Client: My target is a response regulatory domain-containing protein from Phyllobacterium: MIVDGSPVVRKVARRIIASDTTFVTTADTGFQTIAACSVEMPDVIILDSALSDMPAPDIITQVRALPGGENSKIYLCLPEIDVTKIMRAKRAGAAGYLLKPFNRASIAEILPQVPMAG

The starting binder is a nanobody: QVQLQESGGGLVQAGGSLRLSCAASERLSNFVLLGWYRQAPGKEREFVATITLGGITWYADSVKGRFTISRDNAKNTVYLQMNSLKPEDTAVYYCAAAKFIGDDFETYWGQGTQVTVSS

Structure prediction before any mutation:
């Protein structure tokens, strides 16, 4: 699942990640993320750090409280290293972080089934 | 068409209590997530509380221990009990709901109810 308020970011991320073996869903707010996860828990969540409606740690903690939420790998997505935001997300249950803009190499490190170099 | 209508807002002294209600035009069980948001003047809309169809609740840190979200499926109504109110809680409060429409889901918002907490 790709969670970002930017339609451009969601479209780019979907194009990089989508494959015959990888199904991509998107959300543009924290509320939509929780709603989607309450119905079907994604294997991986790439979560923007700057959603306007809900802090990323609150989203992560709510996902972890849902049925199956312990099994999802959640990555905080941010434009530059911010140790405070990354550590808060990890305390809430994030597996790590991902820098924007996305590329195939950075995605392949967290989603090993994503084709590298194309 | 889904409609959400908030009520119960008003003026209250700091330390006081209010209960907000949100009446839905259809069964609450049609929504996978219900919640409350608020927007203070000049600020972005922010999360207050959520409740899942299964009854799992979550709260923003700023209201945890003071606010309680609940639902009454028989009345198609979501509540926000607000205790120990502070001037910082002054905002327009919005009810939110999400349900699936085909392959997508839709988010619905009420028109809001004003809560004003005086010192």
């Amino acid at each position: 699942m790709i969670v970002d308020g930017s339609p451009v970011v969601r479209k780019v991320a979907r194009r990089i990640i989508a494959s015959d073996t990888t199904f991509v869903t998107t959300a543009d707010t924290g509320f939509q993320t929780i709603a989607a996860c309450s119905v079907e828990m994604p294997d991986v969540i790439i979560l923007d750090s700057a959603l306007s409606d809900m802090p990323a740690p609150d989203i992560i903690t709510q996902v972890r409280a849902l049925p199956g939420g312990e099994n999802s790998k959640i990555y905080l997505c941010l434009p530059e290293i911010d140790v405070t935001k990354i550590m808060r997300a990890k305390r809430a249950g994030a597996a790590g972080y991902l820098l924007k803009p996305f590329n195939r190499a950075s995605i392949a490190e967290i989603l090993p089934q994503v084709p590298m170099a194309g | 068409q889904v409609q959400l209508q908030e009520s119960g807002g008003g003026l209250v002294q700091a330390g006081g209590s209010l209960r907000l209600s949100c009446a839905a035009s259809e069964r609450l069980s049609n929504f996978v997530l219900l919640g409350w948001y608020r927007q203070a003047p000049g600020k972005e809309r922010e999360f207050v509380a959520t409740i899942t169809l299964g009854g799992i609740t979550w709260y923003a840190d700023s209201v945890k221990g003071r606010f309680t979200i609940s639902r009454d499926n028989a009345k198609n109504t979501v509540y926000l009990q607000m205790n120990s109110l502070k001037p910082e809680d002054t905002a327009v409060y919005y009810c939110a709901a999400a349900k699936f429409i085909g392959d997508d889901f839709e988010t619905y918002w009420g028109q809001g109810t004003q809560v004003t907490v005086s010192s």

Where do they meet?

Consultant: On a mostly helical patch. With each chain numbered sequentially, not by an antibody scheme, target Phe31 lies against binder Leu33, Tyr37, Thr50, Ala96, Ala98 and Thr107. CDR1 and CDR3 cover the target helix through Val39, the framework meets target Asp53, Met54 and Asp58, and CDR2 reaches target Gln62, Leu66 and Pro67. Every structure and binding effect here is computed, not measured.

Client: Call the best design so far the template. Binder Ala98, in CDR3, rests against target Phe31. How would you characterise the impact of p.Ala98Tyr on the bound state?

Consultant: It is predicted to be greatly destabilised. No reliable pose emerges, so the new contacts are unknown. Probably a tyrosine ring cannot fit where alanine's methyl group meets the target.

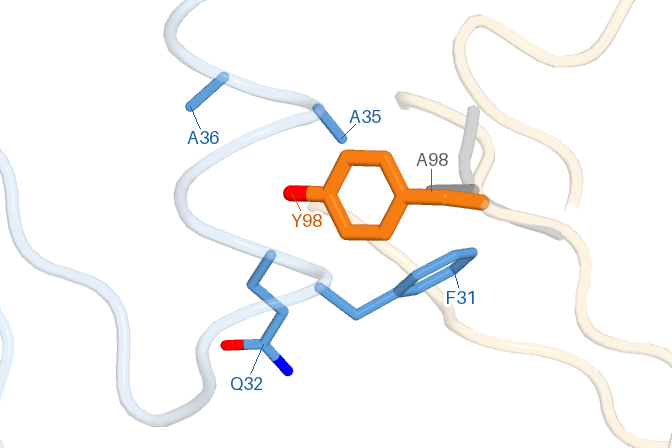
The p.Ala98Tyr mutation, with the old side chain in gray, the new one in orange, and target Phe31, Gln32, Ala35 and Ala36 in blue. Dashes in these pictures mark polar contacts in a single prediction; only those that persist from model to model count as bonds in the text.

Client: Binder Thr52, in CDR2, just grazes target Leu66. Predict the effect of p.Thr52Met on complex formation.

Consultant: Complex formation is predicted to be disfavoured. Methionine settles against target Leu66, but binder Ile56 loses its contact there. The longer side chain seems to displace a useful neighbour.

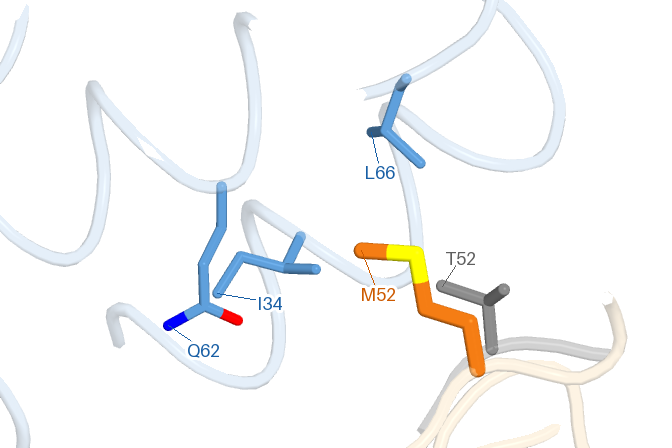
The p.Thr52Met mutation with target Ile34, Gln62 and Leu66.

Client: Binder Ala96, in CDR3, touches target Phe31. True or false: p.Ala96Tyr would cost some binding.

Consultant: True, and the predicted loss is large. The variant cannot be placed on the target with confidence. I infer that alanine's small size leaves room for the target's ring, which tyrosine would crowd out.

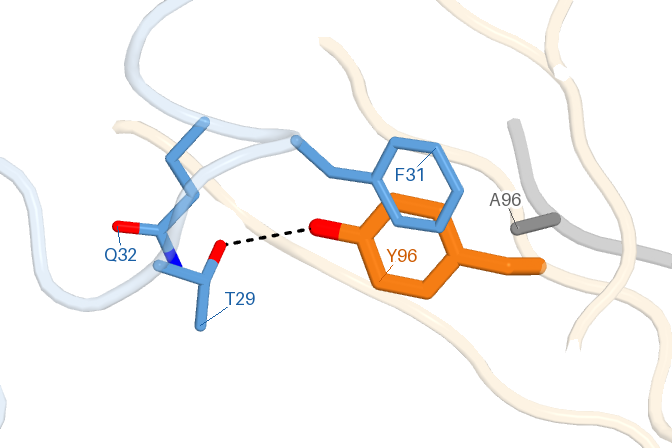
The p.Ala96Tyr mutation with target Thr29, Phe31 and Gln32.

Client: Binder Val32, in CDR1, lies against target Ala35 and Val39. Is binding worse or better with p.Val32Trp?

Consultant: Worse, by prediction. Tryptophan keeps target Val39 but loses Ala35, while binder Phe105 gains a backbone hydrogen bond to target Gln32. The bulky indole may sit awkwardly on this helix.

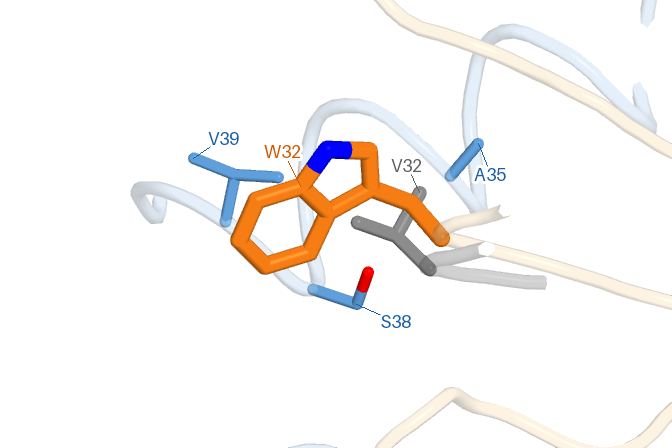
The p.Val32Trp mutation with target Ala35, Ser38 and Val39.

Client: Binder Asp103, in CDR3, makes no lasting contact with the target. Which direction does binding move with p.Asp103Gly?

Consultant: Upward in the prediction, so this becomes the template. Glycine makes no lasting contact either, but binder Phe105 now reaches target Val39. A more flexible backbone may let the loop settle closer, though removing the negative charge could also matter.

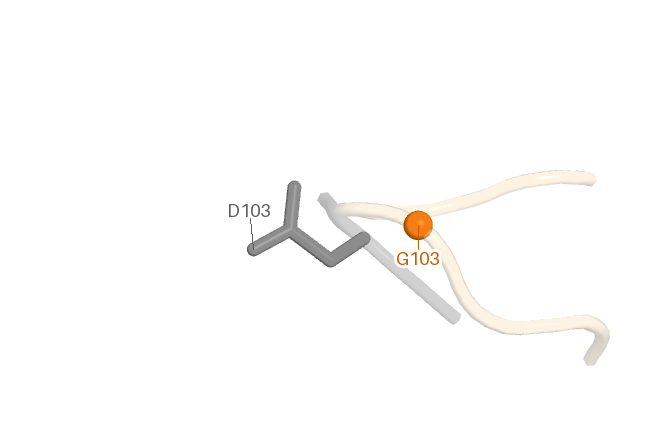
The p.Asp103Gly mutation, with no target residue near enough to draw.

Client: Binder Leu33, in CDR1, nestles against target Phe31, Ile34 and Ala35. What does p.Leu33Asp do to the bound state?

Consultant: It is expected to be severely destabilised, and there is no dependable pose to inspect. Those target side chains are nonpolar, so a carboxylate among them would probably shed its water without finding a partner.

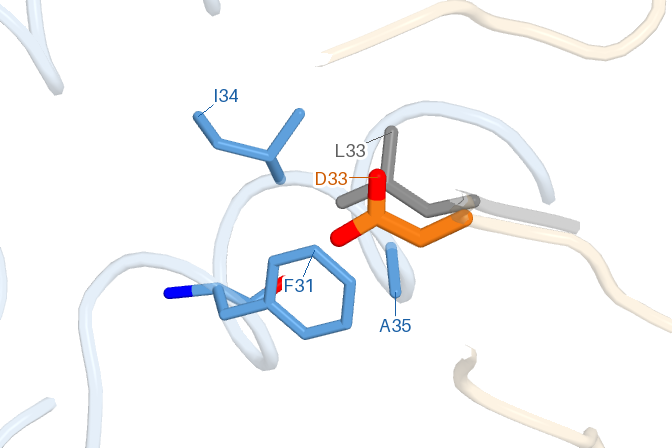
The p.Leu33Asp variant laid onto the template's pose, with target Phe31, Ile34 and Ala35.

Client: Take that leucine again, with the same nonpolar neighbours. What do you predict for complex formation with p.Leu33Trp?

Consultant: It is predicted to be strongly disfavoured, again without a trustworthy pose. Being hydrophobic is apparently not enough: the rigid double ring is probably too large for the space leucine fills.

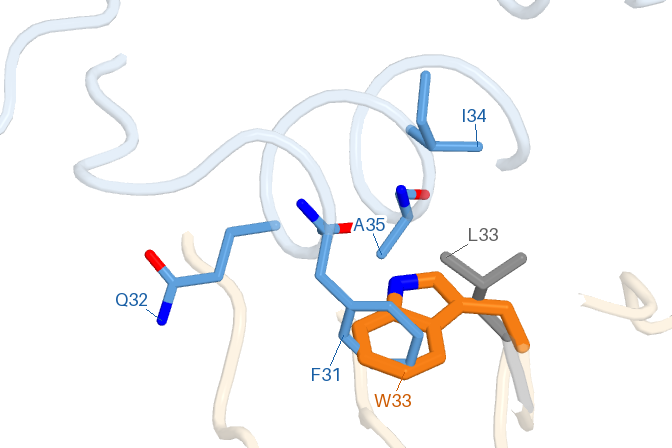
The p.Leu33Trp variant laid onto the template's pose, with target Phe31, Gln32, Ile34 and Ala35.

Client: Back to binder Thr52 and its light touch on target Leu66. True or false: p.Thr52Ile would cost some binding.

Consultant: True, predicted binding falls sharply. Isoleucine contacts target Leu66 and binder Trp58 gains target Ala65, but binder Ile56 loses Leu66, as it does with methionine. Both larger, nonpolar replacements seem to disturb CDR2 packing, though the contacts don't explain why this loss is so large.

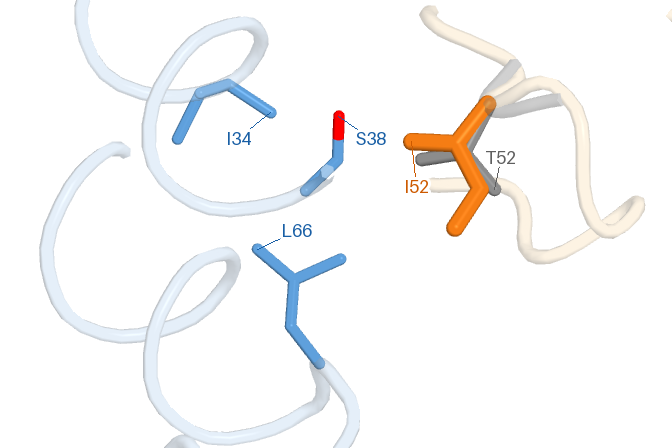
The p.Thr52Ile mutation with target Ile34, Ser38 and Leu66.

Client: Binder Leu33 still sits on target Phe31, Ile34 and Ala35. Is binding worse or better with p.Leu33Glu?

Consultant: Far worse, as computed, with no convincing placement on the target. Glutamate reaches further than aspartate, but probably brings the same problem of charge against a nonpolar surface.

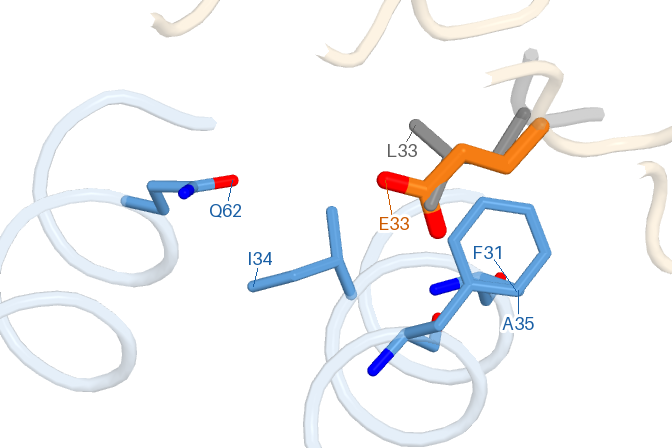
The p.Leu33Glu mutation with target Phe31, Ile34, Ala35 and Gln62.

Client: In the template, binder Thr107 of CDR3 touches target Phe31 and hydrogen-bonds to target Gln32. Which way does binding move with p.Thr107Ser?

Consultant: Downward, according to the prediction. Serine keeps the hydrogen bond but loses target Phe31, and the backbone hydrogen bond between binder Phe47 and target Asp53 also goes. Threonine's methyl group seems to supply packing that the hydroxyl alone cannot.

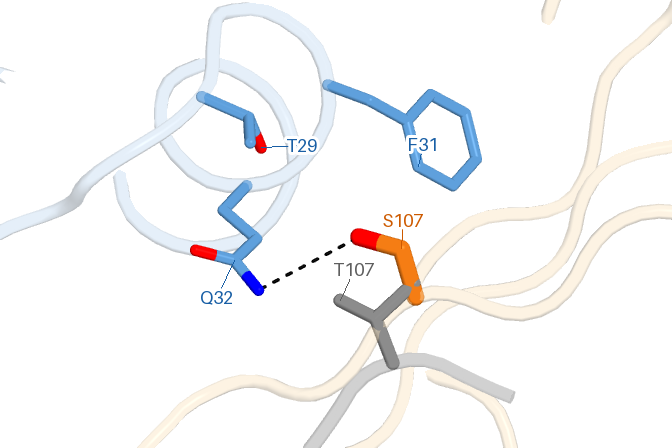
The p.Thr107Ser mutation with target Thr29, Phe31 and Gln32.

Client: With p.Leu33Gly, the binder side chain facing target Phe31, Ile34 and Ala35 becomes a hydrogen. How would you characterise the bound state?

Consultant: It is modelled as destabilised, though less severely than in the other trials at this position. Glycine only brushes target Phe31 and Ala35, and the interface shifts. Binder Thr52 gains target Ser38, binder Ile56 gains target Pro67, and binder Asp104 forms a salt bridge with target Arg14. Meanwhile binder Phe47 leaves target Asp58, binder Phe105 leaves target Ala35, and binder Thr50 loses its hydrogen bond to target Gln62. A gap is probably easier to accommodate than charge or excess bulk.

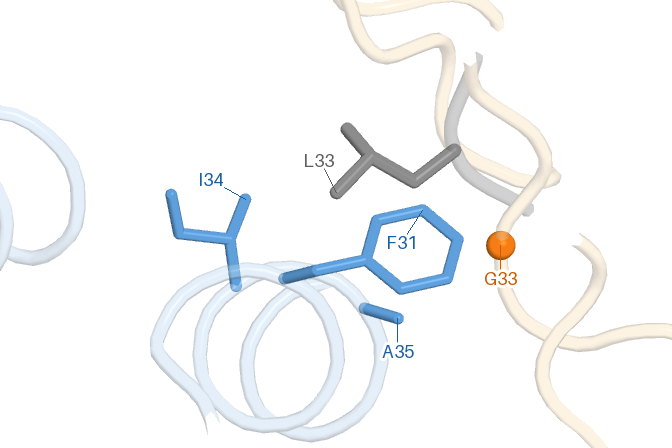
The p.Leu33Gly mutation with target Phe31, Ile34 and Ala35.

Client: Return to binder Ala98, beside target Phe31. True or false: p.Ala98Met would cost some binding.

Consultant: True, a great deal of it is predicted to go. Methionine touches target Phe31, Gln32 and Ala35, but binder Thr107 loses its hydrogen bond to that glutamine. Together with the tyrosine trial, this suggests a tight space where wider contact means crowding.

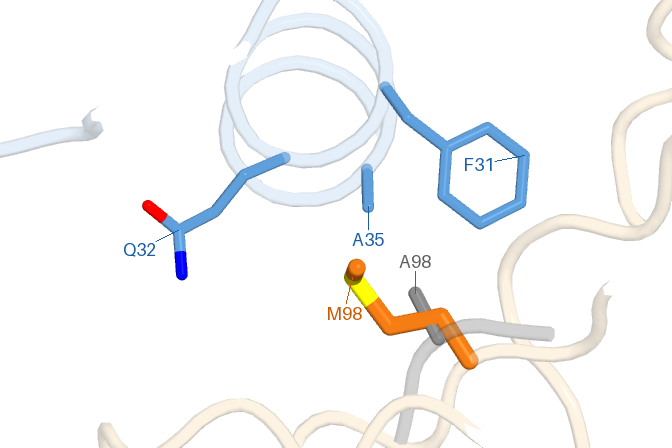
The p.Ala98Met mutation with target Phe31, Gln32 and Ala35.

Client: Binder Phe100, in CDR3, touches target Val39 in the starting design but has no consistent contact in the template. Predict the effect of p.Phe100Lys on complex formation.

Consultant: Complex formation is predicted to be favoured, and the mutation joins p.Asp103Gly in the template. Lysine only skims target Val39, so the contacts don't explain the gain. A flexible, charged side chain may suit an exposed position better than an aromatic ring.

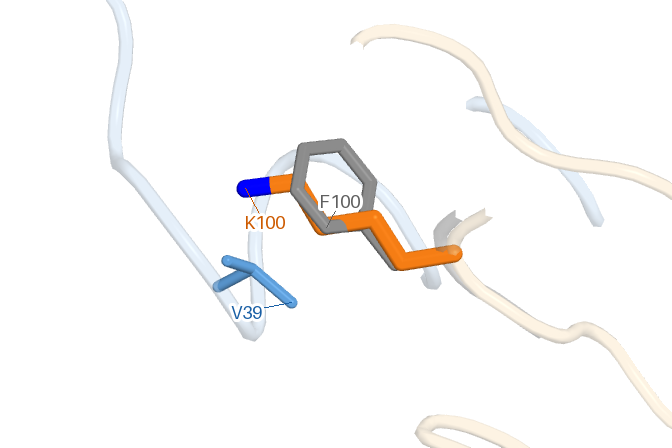
The p.Phe100Lys mutation with target Val39.

Client: Binder Ala97, in CDR3, makes only glancing contact with target Phe31. Is binding worse or better with p.Ala97Ser?

Consultant: Neither; predicted binding is about the same, and the template keeps alanine. Serine makes the same faint contact, so its added hydroxyl probably matters little to the target.

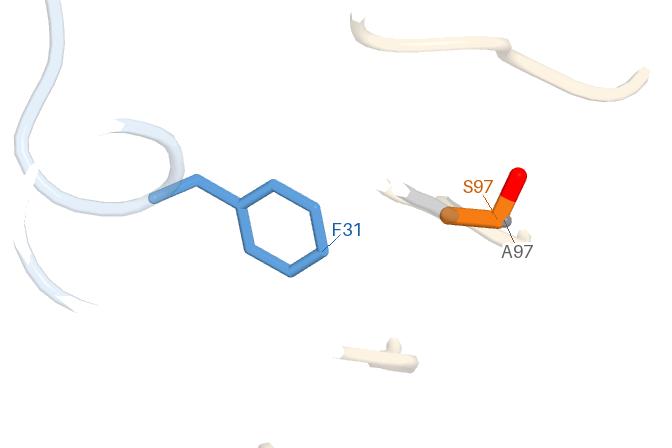
The p.Ala97Ser mutation with target Phe31.

Client: Consider binder Val32 again, on target Ala35 and Val39. Which direction does binding move with p.Val32Tyr?

Consultant: It stays roughly flat in the prediction, so valine remains. Like tryptophan, tyrosine keeps target Val39 and loses Ala35, so that loss alone cannot explain the tryptophan result. The smaller ring may fit more easily, although the two trials use different templates.

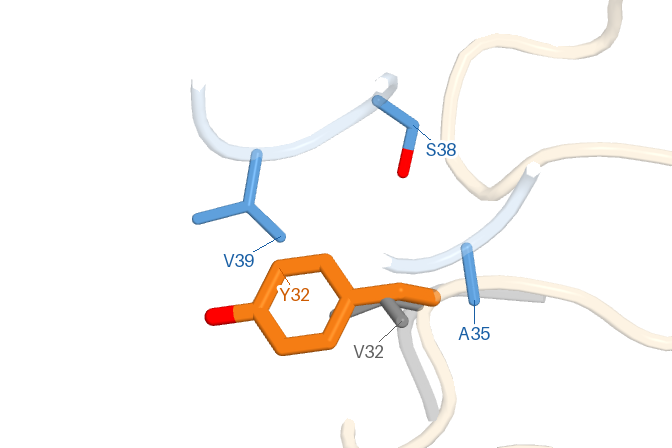
The p.Val32Tyr mutation with target Ala35, Ser38 and Val39.

Client: Binder Leu53, in CDR2, has no regular partner on the target. How does p.Leu53Arg affect the bound state?

Consultant: Its computed stability is essentially unaltered, and the template stands. Arginine finds no partner either, though binder Ile56 picks up target Pro67. The position probably faces solvent, where a charge is easily tolerated.

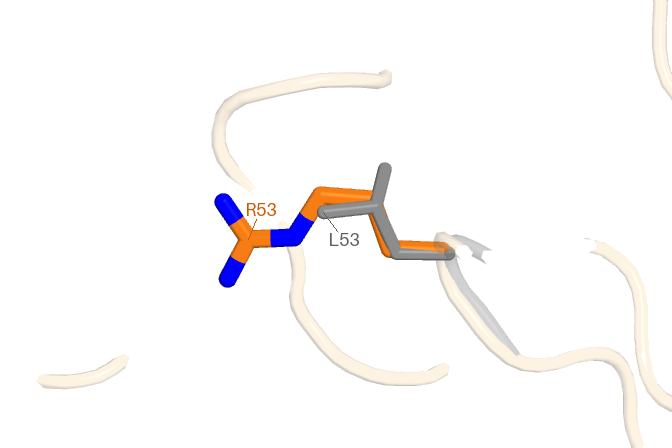
The p.Leu53Arg mutation, with no target residue near enough to draw.

Client: Binder Trp58, in CDR2, leans on target Thr61 and Gln62. What do you predict for complex formation with p.Trp58Gly?

Consultant: It is predicted to be favoured, so the template takes this mutation. Glycine scarcely reaches target Gln62, but binder Phe47 now lies against that residue, and binder Ile56 gains target Pro67. Removing the indole may let its neighbours approach the target more closely.

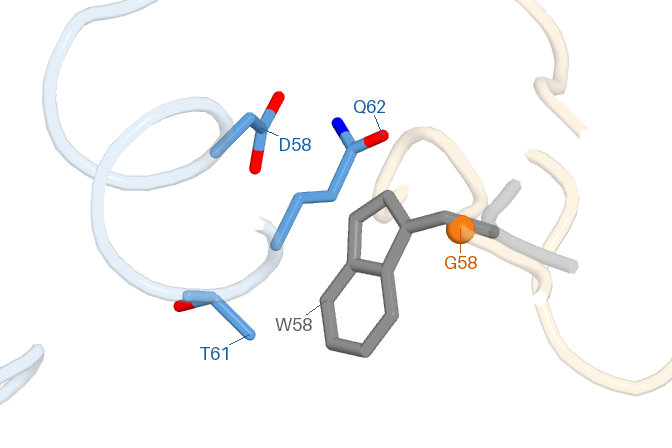
The p.Trp58Gly mutation with target Asp58, Thr61 and Gln62.

Client: Which design ranks best overall?

Consultant: The one carrying p.Trp58Gly, p.Phe100Lys and p.Asp103Gly. It is predicted to bind far better than the start, with a confidently modelled interface. Its sequence is: QVQLQESGGGLVQAGGSLRLSCAASERLSNFVLLGWYRQAPGKEREFVATITLGGITGYADSVKGRFTISRDNAKNTVYLQMNSLKPEDTAVYYCAAAKKIGGDFETYWGQGTQVTVSS

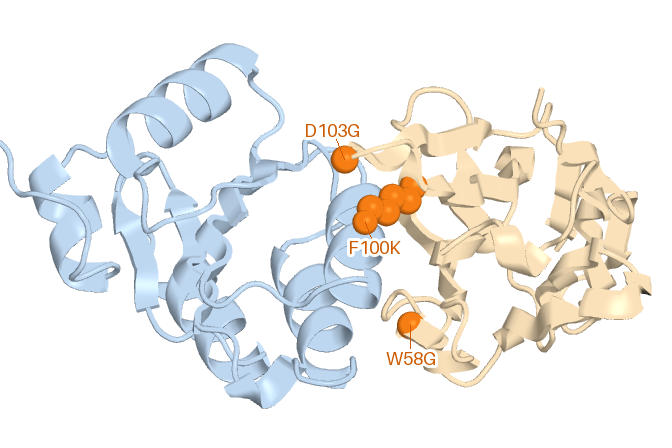
The whole final complex, with the target in pale blue, the binder in pale orange, and the side chains that differ from the start as orange spheres.

Client: So what does this target want from a binder?

Consultant: The predictions favour a snug, largely nonpolar enclosure for target Phe31. On the binder, that means a medium hydrophobic side chain at Leu33, small ones at Ala96 and Ala98, and Thr107, which both touches the ring and hydrogen-bonds to target Gln32.

Binder Tyr37 and Thr50 complete the enclosure and hydrogen-bond to target Asp53 and Gln62 respectively. Hydrophobic binder Phe47, Ile56 and Phe105 extend the interface, though none of these five is varied. Binder Val32 covers target Ala35 and Val39, and tyrosine does about as well there.

Around this core, the predictions favour glycine at binder positions 58 and 103, possibly because it lets neighbours pack, and lysine at 100. They disfavour charge, great bulk or a gap at 33, large side chains at 96 and 98, tryptophan at 32, serine at 107, and larger nonpolar replacements for Thr52.